# Reshaping a minibinder for ribosomal protein S6e

Our target is 30S ribosomal protein S6e from Candidatus Woesearchaeota.

Target sequence: MKAVISTKDGNNHMRELPEQAASALHGKRIGDSIKGELIDLTGYELQITGGSTSAGFPLRRDAAGEGLKKIFSVRGIGIQKVRPGQRVRKTVAGNIIGPTTAAVNLKVLKEGKAPLAQAEAKDSSAESA

Starting binder: GLIEKFRKLARKFRRLLRKAKKMSKKDFRREYRRLIREFRKLEKELYRFVKENPDDDDDDEEIERMMELYAENMRLAIQADKLAAQ

Co-folded model of the target and the binder:
């Protein structure tokens, strides 16, 4: 499971979550806040804002439960390149984080002591001690 | 088809949960991981089915049944996951 963590300053930080940390998120809903200790971010408080499954189903806050739901979508709701006024049925995942979730979006609510700015791919060649 | 595959997977999850107290932690985790891989595979099959067969009719009982079974498997998987993570 991959986490994309958004800080209050607007930066995004990607982390690969180990199996134990990922399991701590399973069963939680989009909108739930979590203590950073669950994902080894001591002192942080984070909110789950979204995610996607390994198959590609986006998780929707407005789709309650562990299942899948069909929604009628028009242009502008995660659907692009449709004709104006055309409705498209889309299947989305519910709002519960589960074992099939491959990516989760987290928003920092309260920062801990340790910074999140680590190991960006661009900075790997310019590492300093 | 896919409905039967999801039903079989749900039975496998239920069996795993019943055996949890009689299994070593290592064996439980191994079987749990196998079932999750199968679940992800079935989810990909369902994703392809839904994308290749856009449903313009609300009375498609087959898709409704698959979505119900998906939800059941997810609930069972989360229960098994909690035991595997202890």
């Amino acid at each position: 499971m991959k986490a994309v963590i958004s800080t209050k300053d607007g930066n995004n930080h990607m982390r690969e979550l180990p199996e134990q940390a990922a399991s701590a998120l399973h069963g939680k809903r989009i909108g739930d806040s979590i203590k950073g200790e669950l994902i080894d971010l001591t002192g942080y408080e984070l909110q789950i804002t979204g995610g996607s499954t390994s198959a590609g189903f986006p998780l929707r806050r407005d789709a309650a439960g562990e299942g899948l739901k069909k929604i009628f979508s028009v242009r502008g709701i995660g659907i692009q390149k449709v004709r104006p006024g055309q409705r498209v049925r889309k299947t989305v995942a519910g709002n519960i984080i589960g074992p099939t979730t491959a990516a989760v979006n987290l928003k920092v609510l309260k920062e801990g002591k340790a910074p999140l700015a680590q190991a960006e791919a661009k900075d790997s060649s310019a590492e300093s001690a | 088809g896919l409905i039967e595959k999801f039903r079989k997977l749900a039975r496998k999850f239920r069996r795993l949960l019943r055996k949890a107290k009689k299994m070593s932690k290592k064996d439980f985790r191994r079987e749990y991981r196998r079932l999750i891989r199968e679940f992800r595979k079935l989810e990909k099959e369902l994703y392809r089915f839904v994308k290749e067969n856009p449903d313009d009719d609300d009375d498609d009982e087959e898709i409704e049944r698959m979505m119900e079974l998906y939800a059941e498997n997810m609930r069972l998987a989360i229960q098994a996951d909690k035991l595997a993570a202890q």

Every verdict on binding here comes from scoring the interface of a predicted structure, so both structures and outcomes are computed, not measured.

## Trial 1

We begin with tryptophan in place of Ile78, which sits on the binder's third helix against target Gly27. Predicted binding is weaker. The complex cannot be modelled reliably, so we can only guess that the large ring crowds this loop. We keep isoleucine.

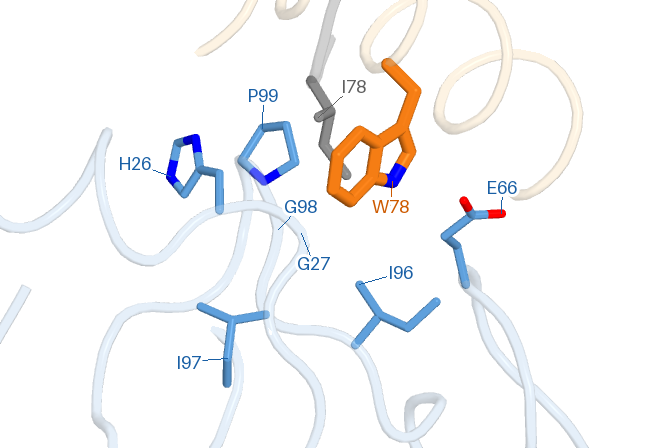
Tryptophan in place of Ile78 near target Gly27, with the old side chain gray, the new one orange and target residues blue. These views use one predicted model apiece and draw its polar contacts as dashes; the description keeps to bonds found in a majority of the models.

## Trial 2

Now take asparagine in place of Arg33, lysine in place of Tyr47 and leucine in place of Met74. On the target, the arginine pairs with Glu19, the tyrosine covers Ala55, Gly56 and Phe57, and the methionine meets Glu66, Gly98 and Thr100.

Predicted affinity falls, and we discard the set. The salt bridge disappears, lysine misses target Gly56, and leucine retains only target Glu66. Any of these losses could matter.

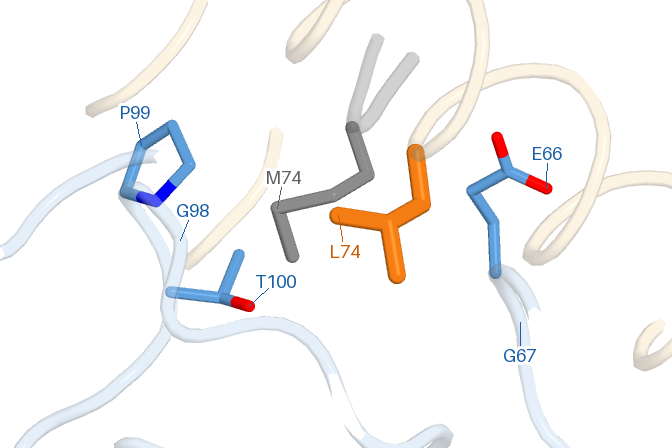
Leucine in place of Met74, near target Glu66, Gly98 and Thr100.

## Trial 3

Next come aspartate in place of Glu43 and methionine in place of Ile63. The glutamate, on the second helix, hydrogen-bonds to target Thr53, Thr100 and the Ala55 backbone, and touches Phe57. The isoleucine rests against target Lys70.

The pair is expected to hurt, so the working design stands. Aspartate keeps only target Thr53 and Ala55, probably for lack of reach, while methionine merely grazes target Lys70.

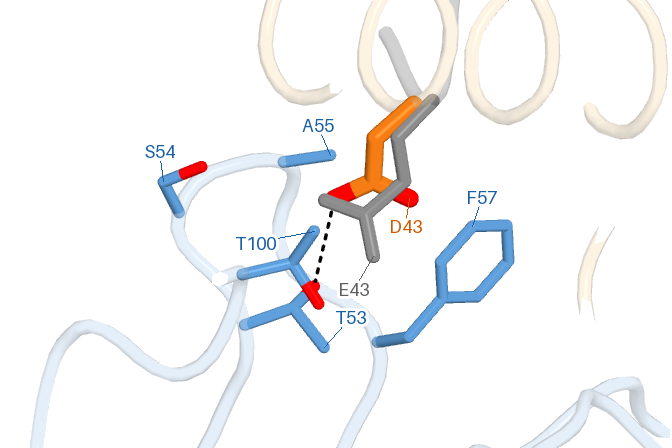
Aspartate in place of Glu43, near target Thr53, Ala55 and Thr100.

## Trial 4

What about arginine in place of Val50, which just brushes target Thr91? Predicted affinity is about the same, and valine stays. Arginine hydrogen-bonds to that threonine, but the cost of ordering a flexible side chain may cancel the gain.

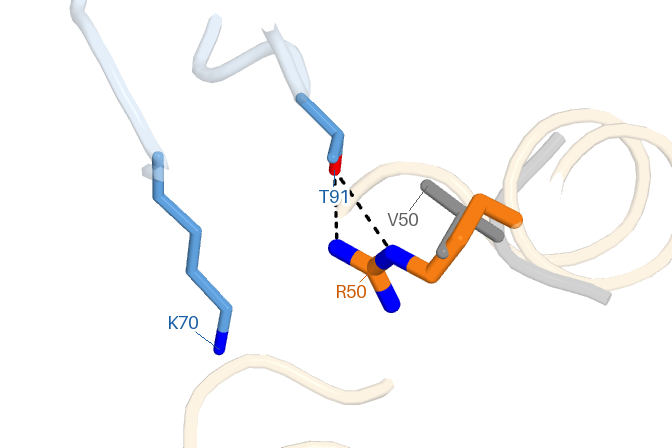
Arginine in place of Val50, near target Lys70 and Thr91.

## Trial 5

Here we put glutamate in place of Lys44, Asp58 and Asp60. The first contacts target Ala55, the second has no regular partner, and the third skims target Lys70.

Predicted binding hardly moves, and none is kept. Binder Glu44 retains its contact, Glu58 stays unengaged, and Glu60 forms a salt bridge with target Arg89, perhaps worth little in competition with water.

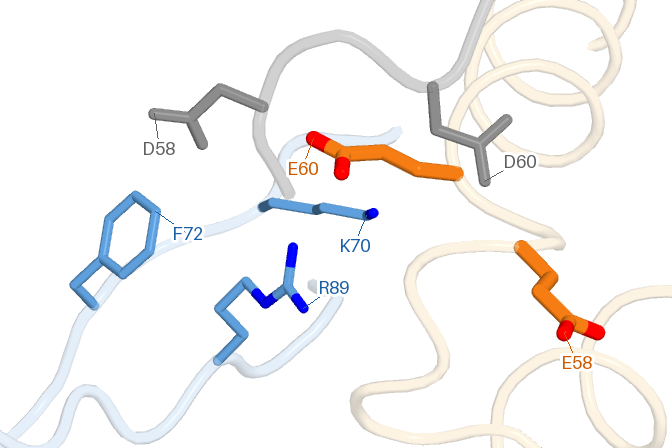
Glutamate in place of Asp60 and Asp58, with target Lys70, Phe72 and Arg89.

## Trial 6

Consider glycine in place of Tyr47, glutamate in place of Asp57 and isoleucine in place of Tyr70. The first covers target Ala55 through Phe57, and the second grazes target Arg89. The third lies against target Gly67 and Leu68 and hydrogen-bonds to Thr100.

Predicted affinity decreases, so we move on without them. Isoleucine cannot make that hydrogen bond, glycine scarcely reaches its patch, and glutamate adds no contact. Binder Glu43 and Leu46 also lose contacts, although Lys44 gains target Ser54. Looser central packing is a plausible cause.

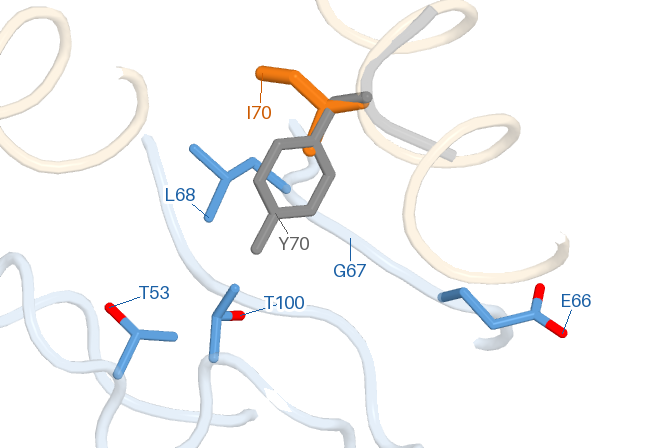
Isoleucine in place of Tyr70, near target Gly67, Leu68 and Thr100.

## Trial 7

Now we try leucine in place of Glu43 and phenylalanine in place of Met67. Recall that the glutamate hydrogen-bonds to target Thr53, Ala55 and Thr100. The methionine lies along the target strand of Leu68, Lys69 and Lys70.

Predicted affinity rises, and this becomes the working design. Leucine gives up the hydrogen bonds but fits against target Thr53, Ala55, Phe57 and Thr100. Phenylalanine keeps the strand contacts and adds target Thr91. Burying a charge is costly, so this patch may prefer leucine, though the broader ring could equally explain the gain.

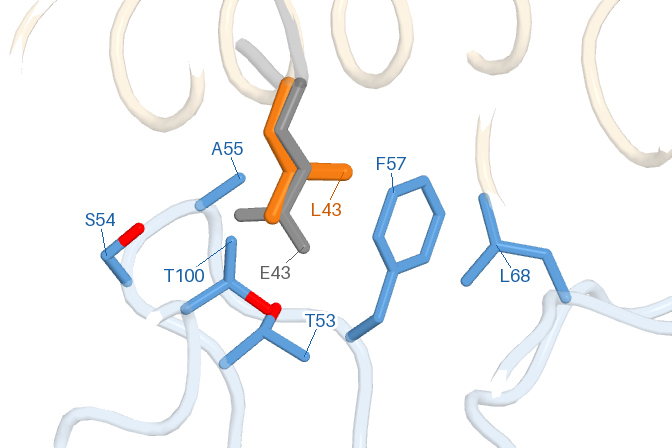
Leucine in place of Glu43, near target Thr53, Ala55, Phe57 and Thr100.

## Trial 8

Take threonine in place of Asp60 and leucine in place of Ala71. In the working design, the aspartate now forms salt bridges with target Lys70 and Arg89, while the alanine lightly touches target Glu66 and Gly67.

Predicted binding is much weaker, and both changes go. The bridges vanish, leucine finds no lasting partner, and binder Arg75 stops packing against target Glu66. Lost charge pairing and added bulk may each contribute.

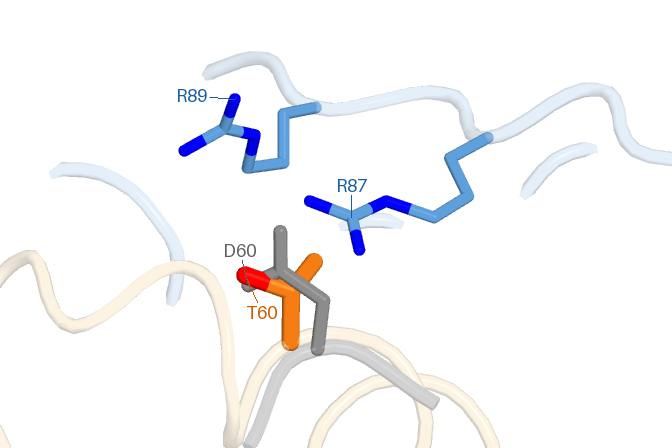
Threonine in place of Asp60, with target Arg87 and Arg89 and the old binder overlaid on the new pose.

## Trial 9

Next is glutamate in place of Pro54, a binder loop residue that brushes target Arg89. Predicted affinity holds about level, so proline remains. Binder Val50 now meets target Thr91, but the glutamate only skims target Arg89, Lys90 and Thr91, probably too lightly to matter.

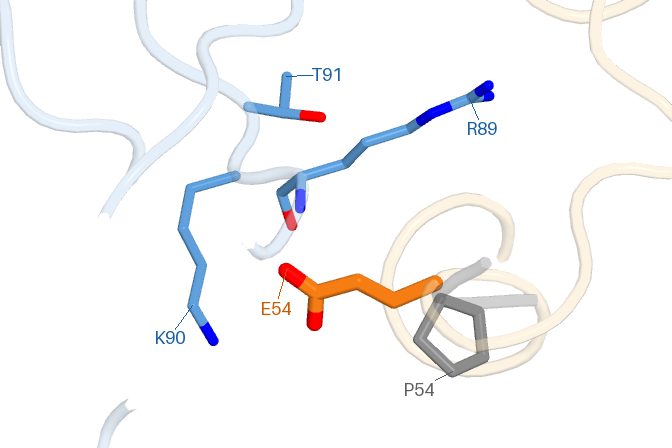
Glutamate in place of Pro54, near target Arg89, Lys90 and Thr91.

## Trial 10

How about isoleucine in place of Leu83, which has no consistent target contact? Predicted binding is essentially unchanged, and we retain leucine. Isoleucine finds no partner either, suggesting that this position lies outside the interface.

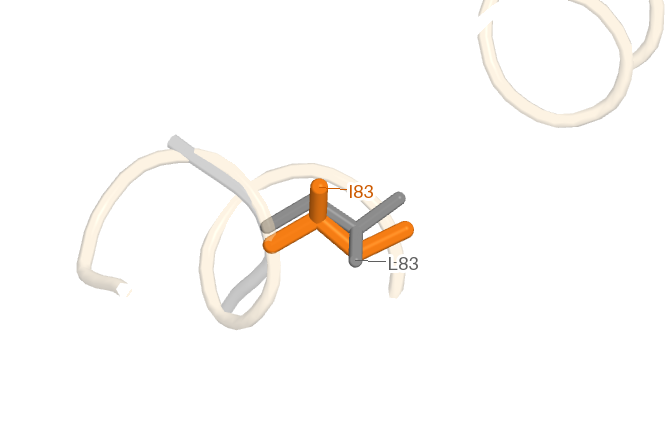
Isoleucine in place of Leu83, with no target residue close enough to draw.

## Trial 11

On the second helix, we put tyrosine in place of Leu46, which nestles against target Leu68. Predicted affinity falls sharply, so leucine stays.

Tyrosine keeps that contact and even adds target Phe57, while binder Arg75 loses its packing against target Glu66. These contacts hardly explain so large a drop; perhaps the ring or its hydroxyl fits poorly in a nonpolar spot.

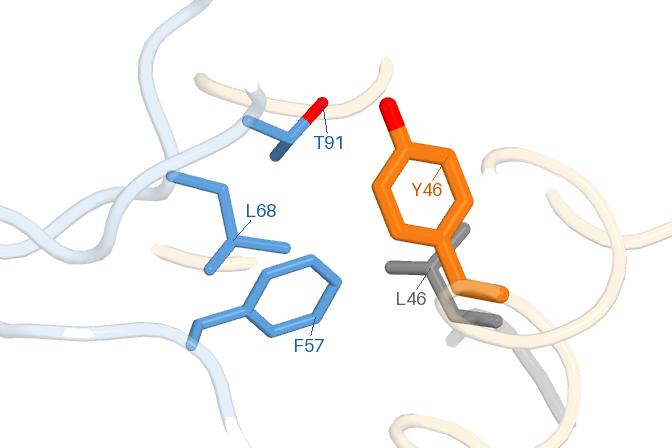
Tyrosine in place of Leu46, near target Phe57, Leu68 and Thr91.

## Trial 12

Here we combine alanine in place of Tyr47, glutamate in place of Pro54 and serine in place of Ala85. The tyrosine covers target Ala55 through Phe57, the proline grazes target Arg89, and the old alanine has no regular partner.

The result is superior by the score, and all three join the working design. Binder Ala47 retains only target Phe57, Glu54 makes a backbone hydrogen bond to target Arg89, and Ser85 brushes target Ser23. Binder Leu43 loses target Thr53.

The glutamate alone made little difference earlier, so the gain seems to need at least one companion. Removing the ring may let the binder settle differently.

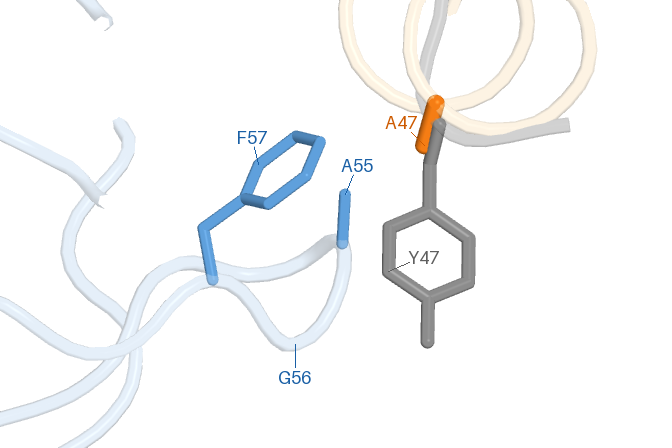
Alanine in place of Tyr47, near target Ala55, Gly56 and Phe57.

## Trial 13

Along the third helix, we try leucine in place of Phe67, glutamine in place of Ala77 and asparagine in place of Asp81. On the target, the phenylalanine spans Leu68 through Lys70 and Thr91, the alanine touches Pro99, and the aspartate hydrogen-bonds to Ser23 and His26.

Predicted binding is far weaker, and we drop the set. No trustworthy arrangement emerges, so contacts cannot tell us which change is responsible.

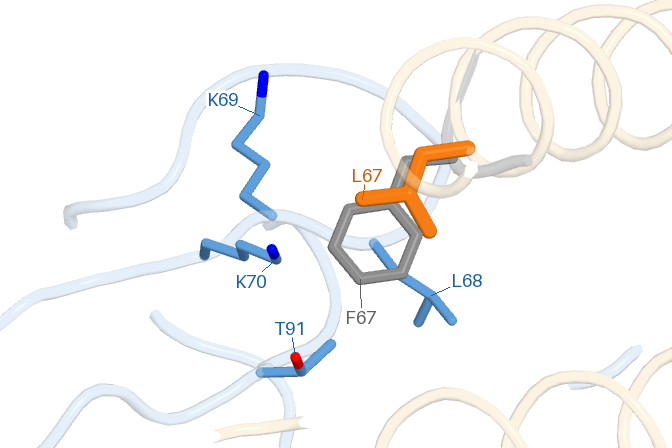
Leucine in place of Phe67, with target Leu68, Lys69, Lys70 and Thr91.

## Trial 14

Now comes lysine in place of Asp81, the hydrogen-bond partner of target Ser23 and His26. This change is expected to hurt and is not kept.

Lysine leans on target Ser23 but makes neither bond. Binder Glu54 also loses its bond to target Arg89, though binder Met74 gains target Pro99. Lysine may be too long for this polar site.

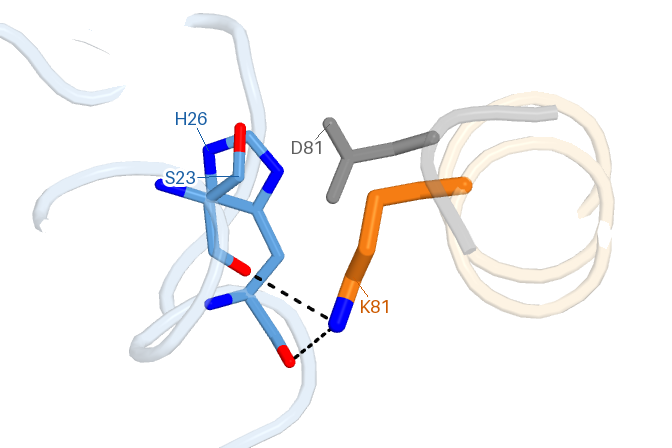
Lysine in place of Asp81, near target Ser23 and His26.

## Trial 15

Consider leucine in place of Phe39, valine in place of Ala71 and isoleucine in place of Arg75. On the target, the phenylalanine touches Thr100, the alanine skims Glu66 and Gly67, and the arginine forms a salt bridge with Glu66.

Predicted affinity decreases steeply, so the working design stands. Leucine still reaches target Thr100, but the binder shifts, bringing valine against target Ala93 and isoleucine just within its reach. Salt bridges to target Glu66 and Lys70 are among the losses. Either the added bulk or the missing charge could be displacing the helix.

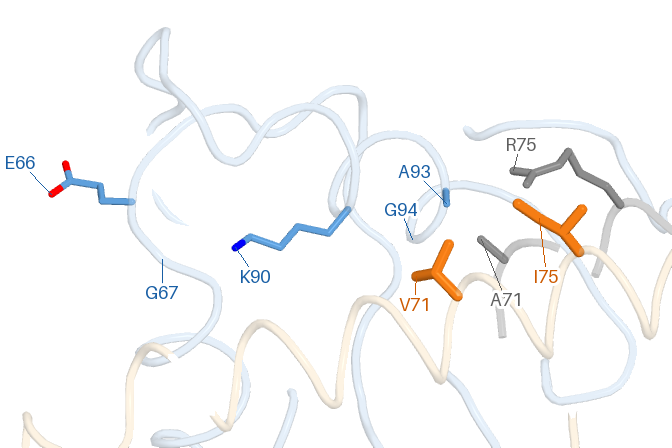
Valine in place of Ala71 and isoleucine in place of Arg75, with target Glu66, Gly67 and Ala93.

## Trial 16

Next are tyrosine in place of Asp56, which grazes target Arg89, and arginine in place of Met74, which sits among target Glu66, Gly98 and Thr100.

This design is far inferior by the score, and we set it aside. Arginine pairs with target Glu66 and hydrogen-bonds to the target backbone there and at Ile96. But tyrosine finds no partner, and binder Glu54 and Asp60 lose their bonds to the target's basic patch of Lys70 and Arg89. Those losses, or the cost of burying arginine, may outweigh the new bonds.

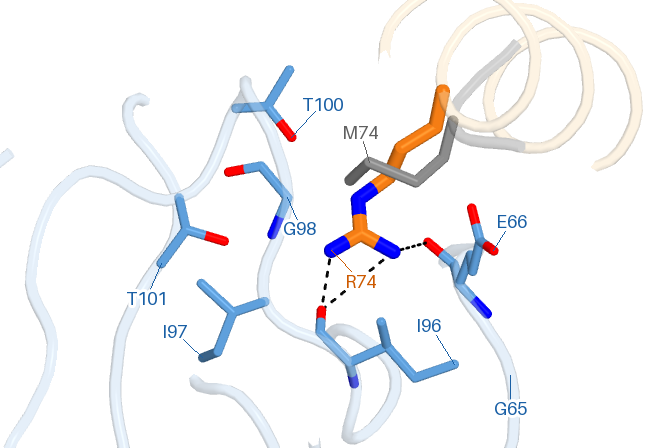
Arginine in place of Met74, near target Glu66, Ile96 and Thr100.

## Trial 17

We turn to tryptophan in place of Asp57, phenylalanine in place of Tyr70 and tyrosine in place of Ala71. The aspartate now pairs with target Arg89, the old tyrosine hydrogen-bonds to target Thr100, and the alanine brushes target Glu66 and Gly67.

Together they are expected to hurt badly, and none stays. Tryptophan lies against target Lys70 and Arg89 without a salt bridge, phenylalanine keeps its packing but lacks the bonding hydroxyl, and the new tyrosine makes only glancing contact. Lost polar bonds may matter, and notice that every enlargement of binder Ala71 has accompanied a large predicted loss.

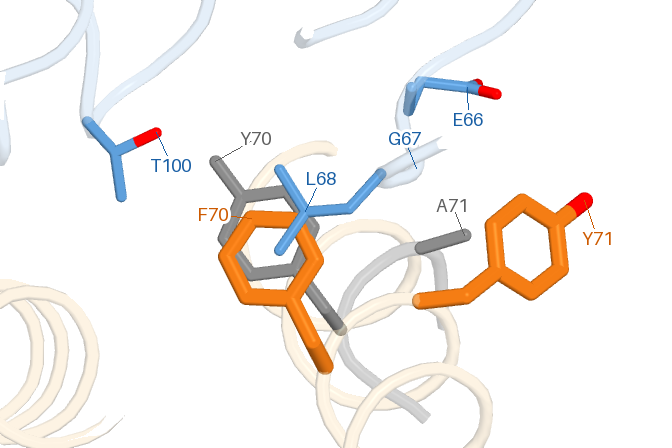
Phenylalanine in place of Tyr70 and tyrosine in place of Ala71, near target Glu66, Gly67, Leu68 and Thr100.

## Trial 18

Take valine in place of Ile36, lysine in place of Phe67 and leucine in place of Ile78. Their target partners are, respectively, Pro99; Leu68 through Lys70 plus Thr91; and Gly27 and Gly98.

Predicted affinity falls, and we keep none. Valine retains its contact, and leucine moves to target His26 and Pro99. Lysine touches target Leu68 and hydrogen-bonds to Thr91, but leaves both target lysines, perhaps repelled. Binder Asp60 and Arg75 lose their salt bridges, while binder Asp59 gains one with target Arg89.

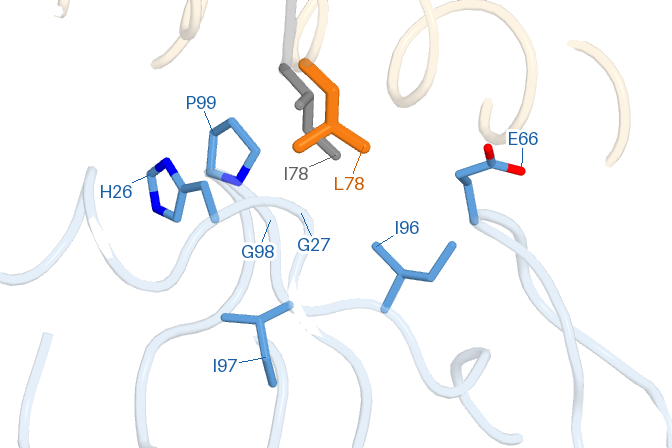
Leucine in place of Ile78, near target His26, Gly27 and Pro99.

## Trial 19

What about serine in place of Asp81, which touches and hydrogen-bonds to target Ser23 and His26? Predicted affinity increases, and serine enters the working design.

Both hydrogen bonds survive, and neighbouring binder Lys82 gains bonds to the backbone of the same two target residues. A small, neutral hydroxyl probably satisfies this site while letting the helix end sit more snugly.

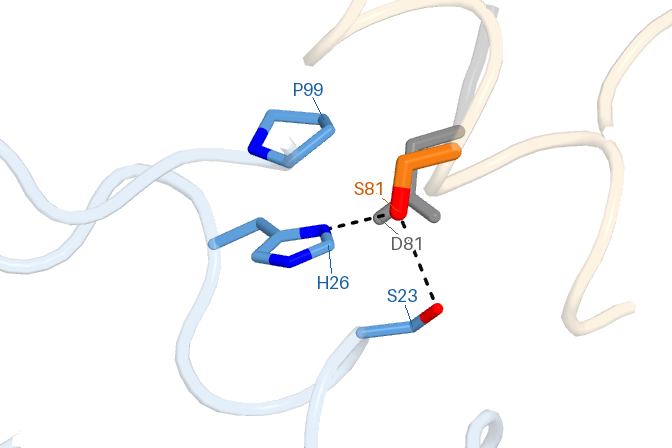
Serine in place of Asp81, near target Ser23, His26 and Pro99.

## What this target wants

The best design carries the changes from trials 7, 12 and 19: Leu43, Ala47, Glu54, Phe67, Ser81 and Ser85. Its predicted binding is far stronger than at the start, and its interface is modelled with confidence.

Final binder: GLIEKFRKLARKFRRLLRKAKKMSKKDFRREYRRLIREFRKLLKELARFVKENEDDDDDDEEIERMFELYAENMRLAIQASKLASQ

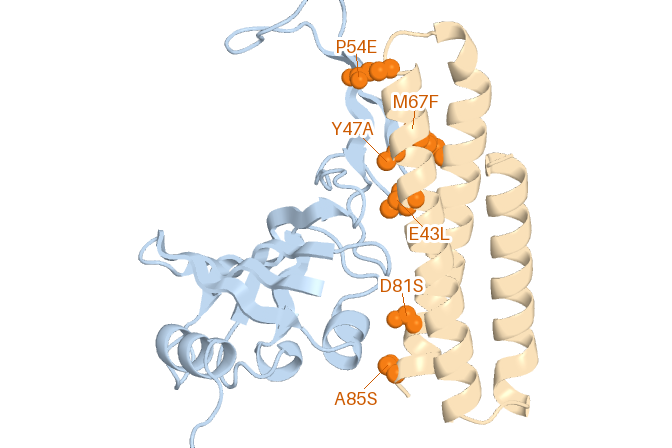
The whole final complex, with the target pale blue, the binder pale orange and side chains that differ from the start as orange spheres.

The predictions favor a largely nonpolar centre. Binder Leu43, Leu46 and a small Ala47 cover the patch around target Phe57 and Leu68, while binder Phe67 lies along the target strand. Binder Tyr70 and Met74 meet target Thr100, the tyrosine through a hydrogen bond. Most of these preferences come from combined changes, so individual credit is uncertain.

Around that centre, they favor matching polar groups: acidic binder residues at 57 and 60 facing target Arg89 and Lys70, and arginines at 33 and 75 facing target Glu19 and Glu66. At binder position 81, a short hydrogen-bonding serine suits target Ser23 and His26.

They argue against large rings at binder positions 46 and 78, lysine at 81 and, less certainly, anything larger than alanine at 71. They also warn against adding a contact at the expense of charge pairs elsewhere in the interface.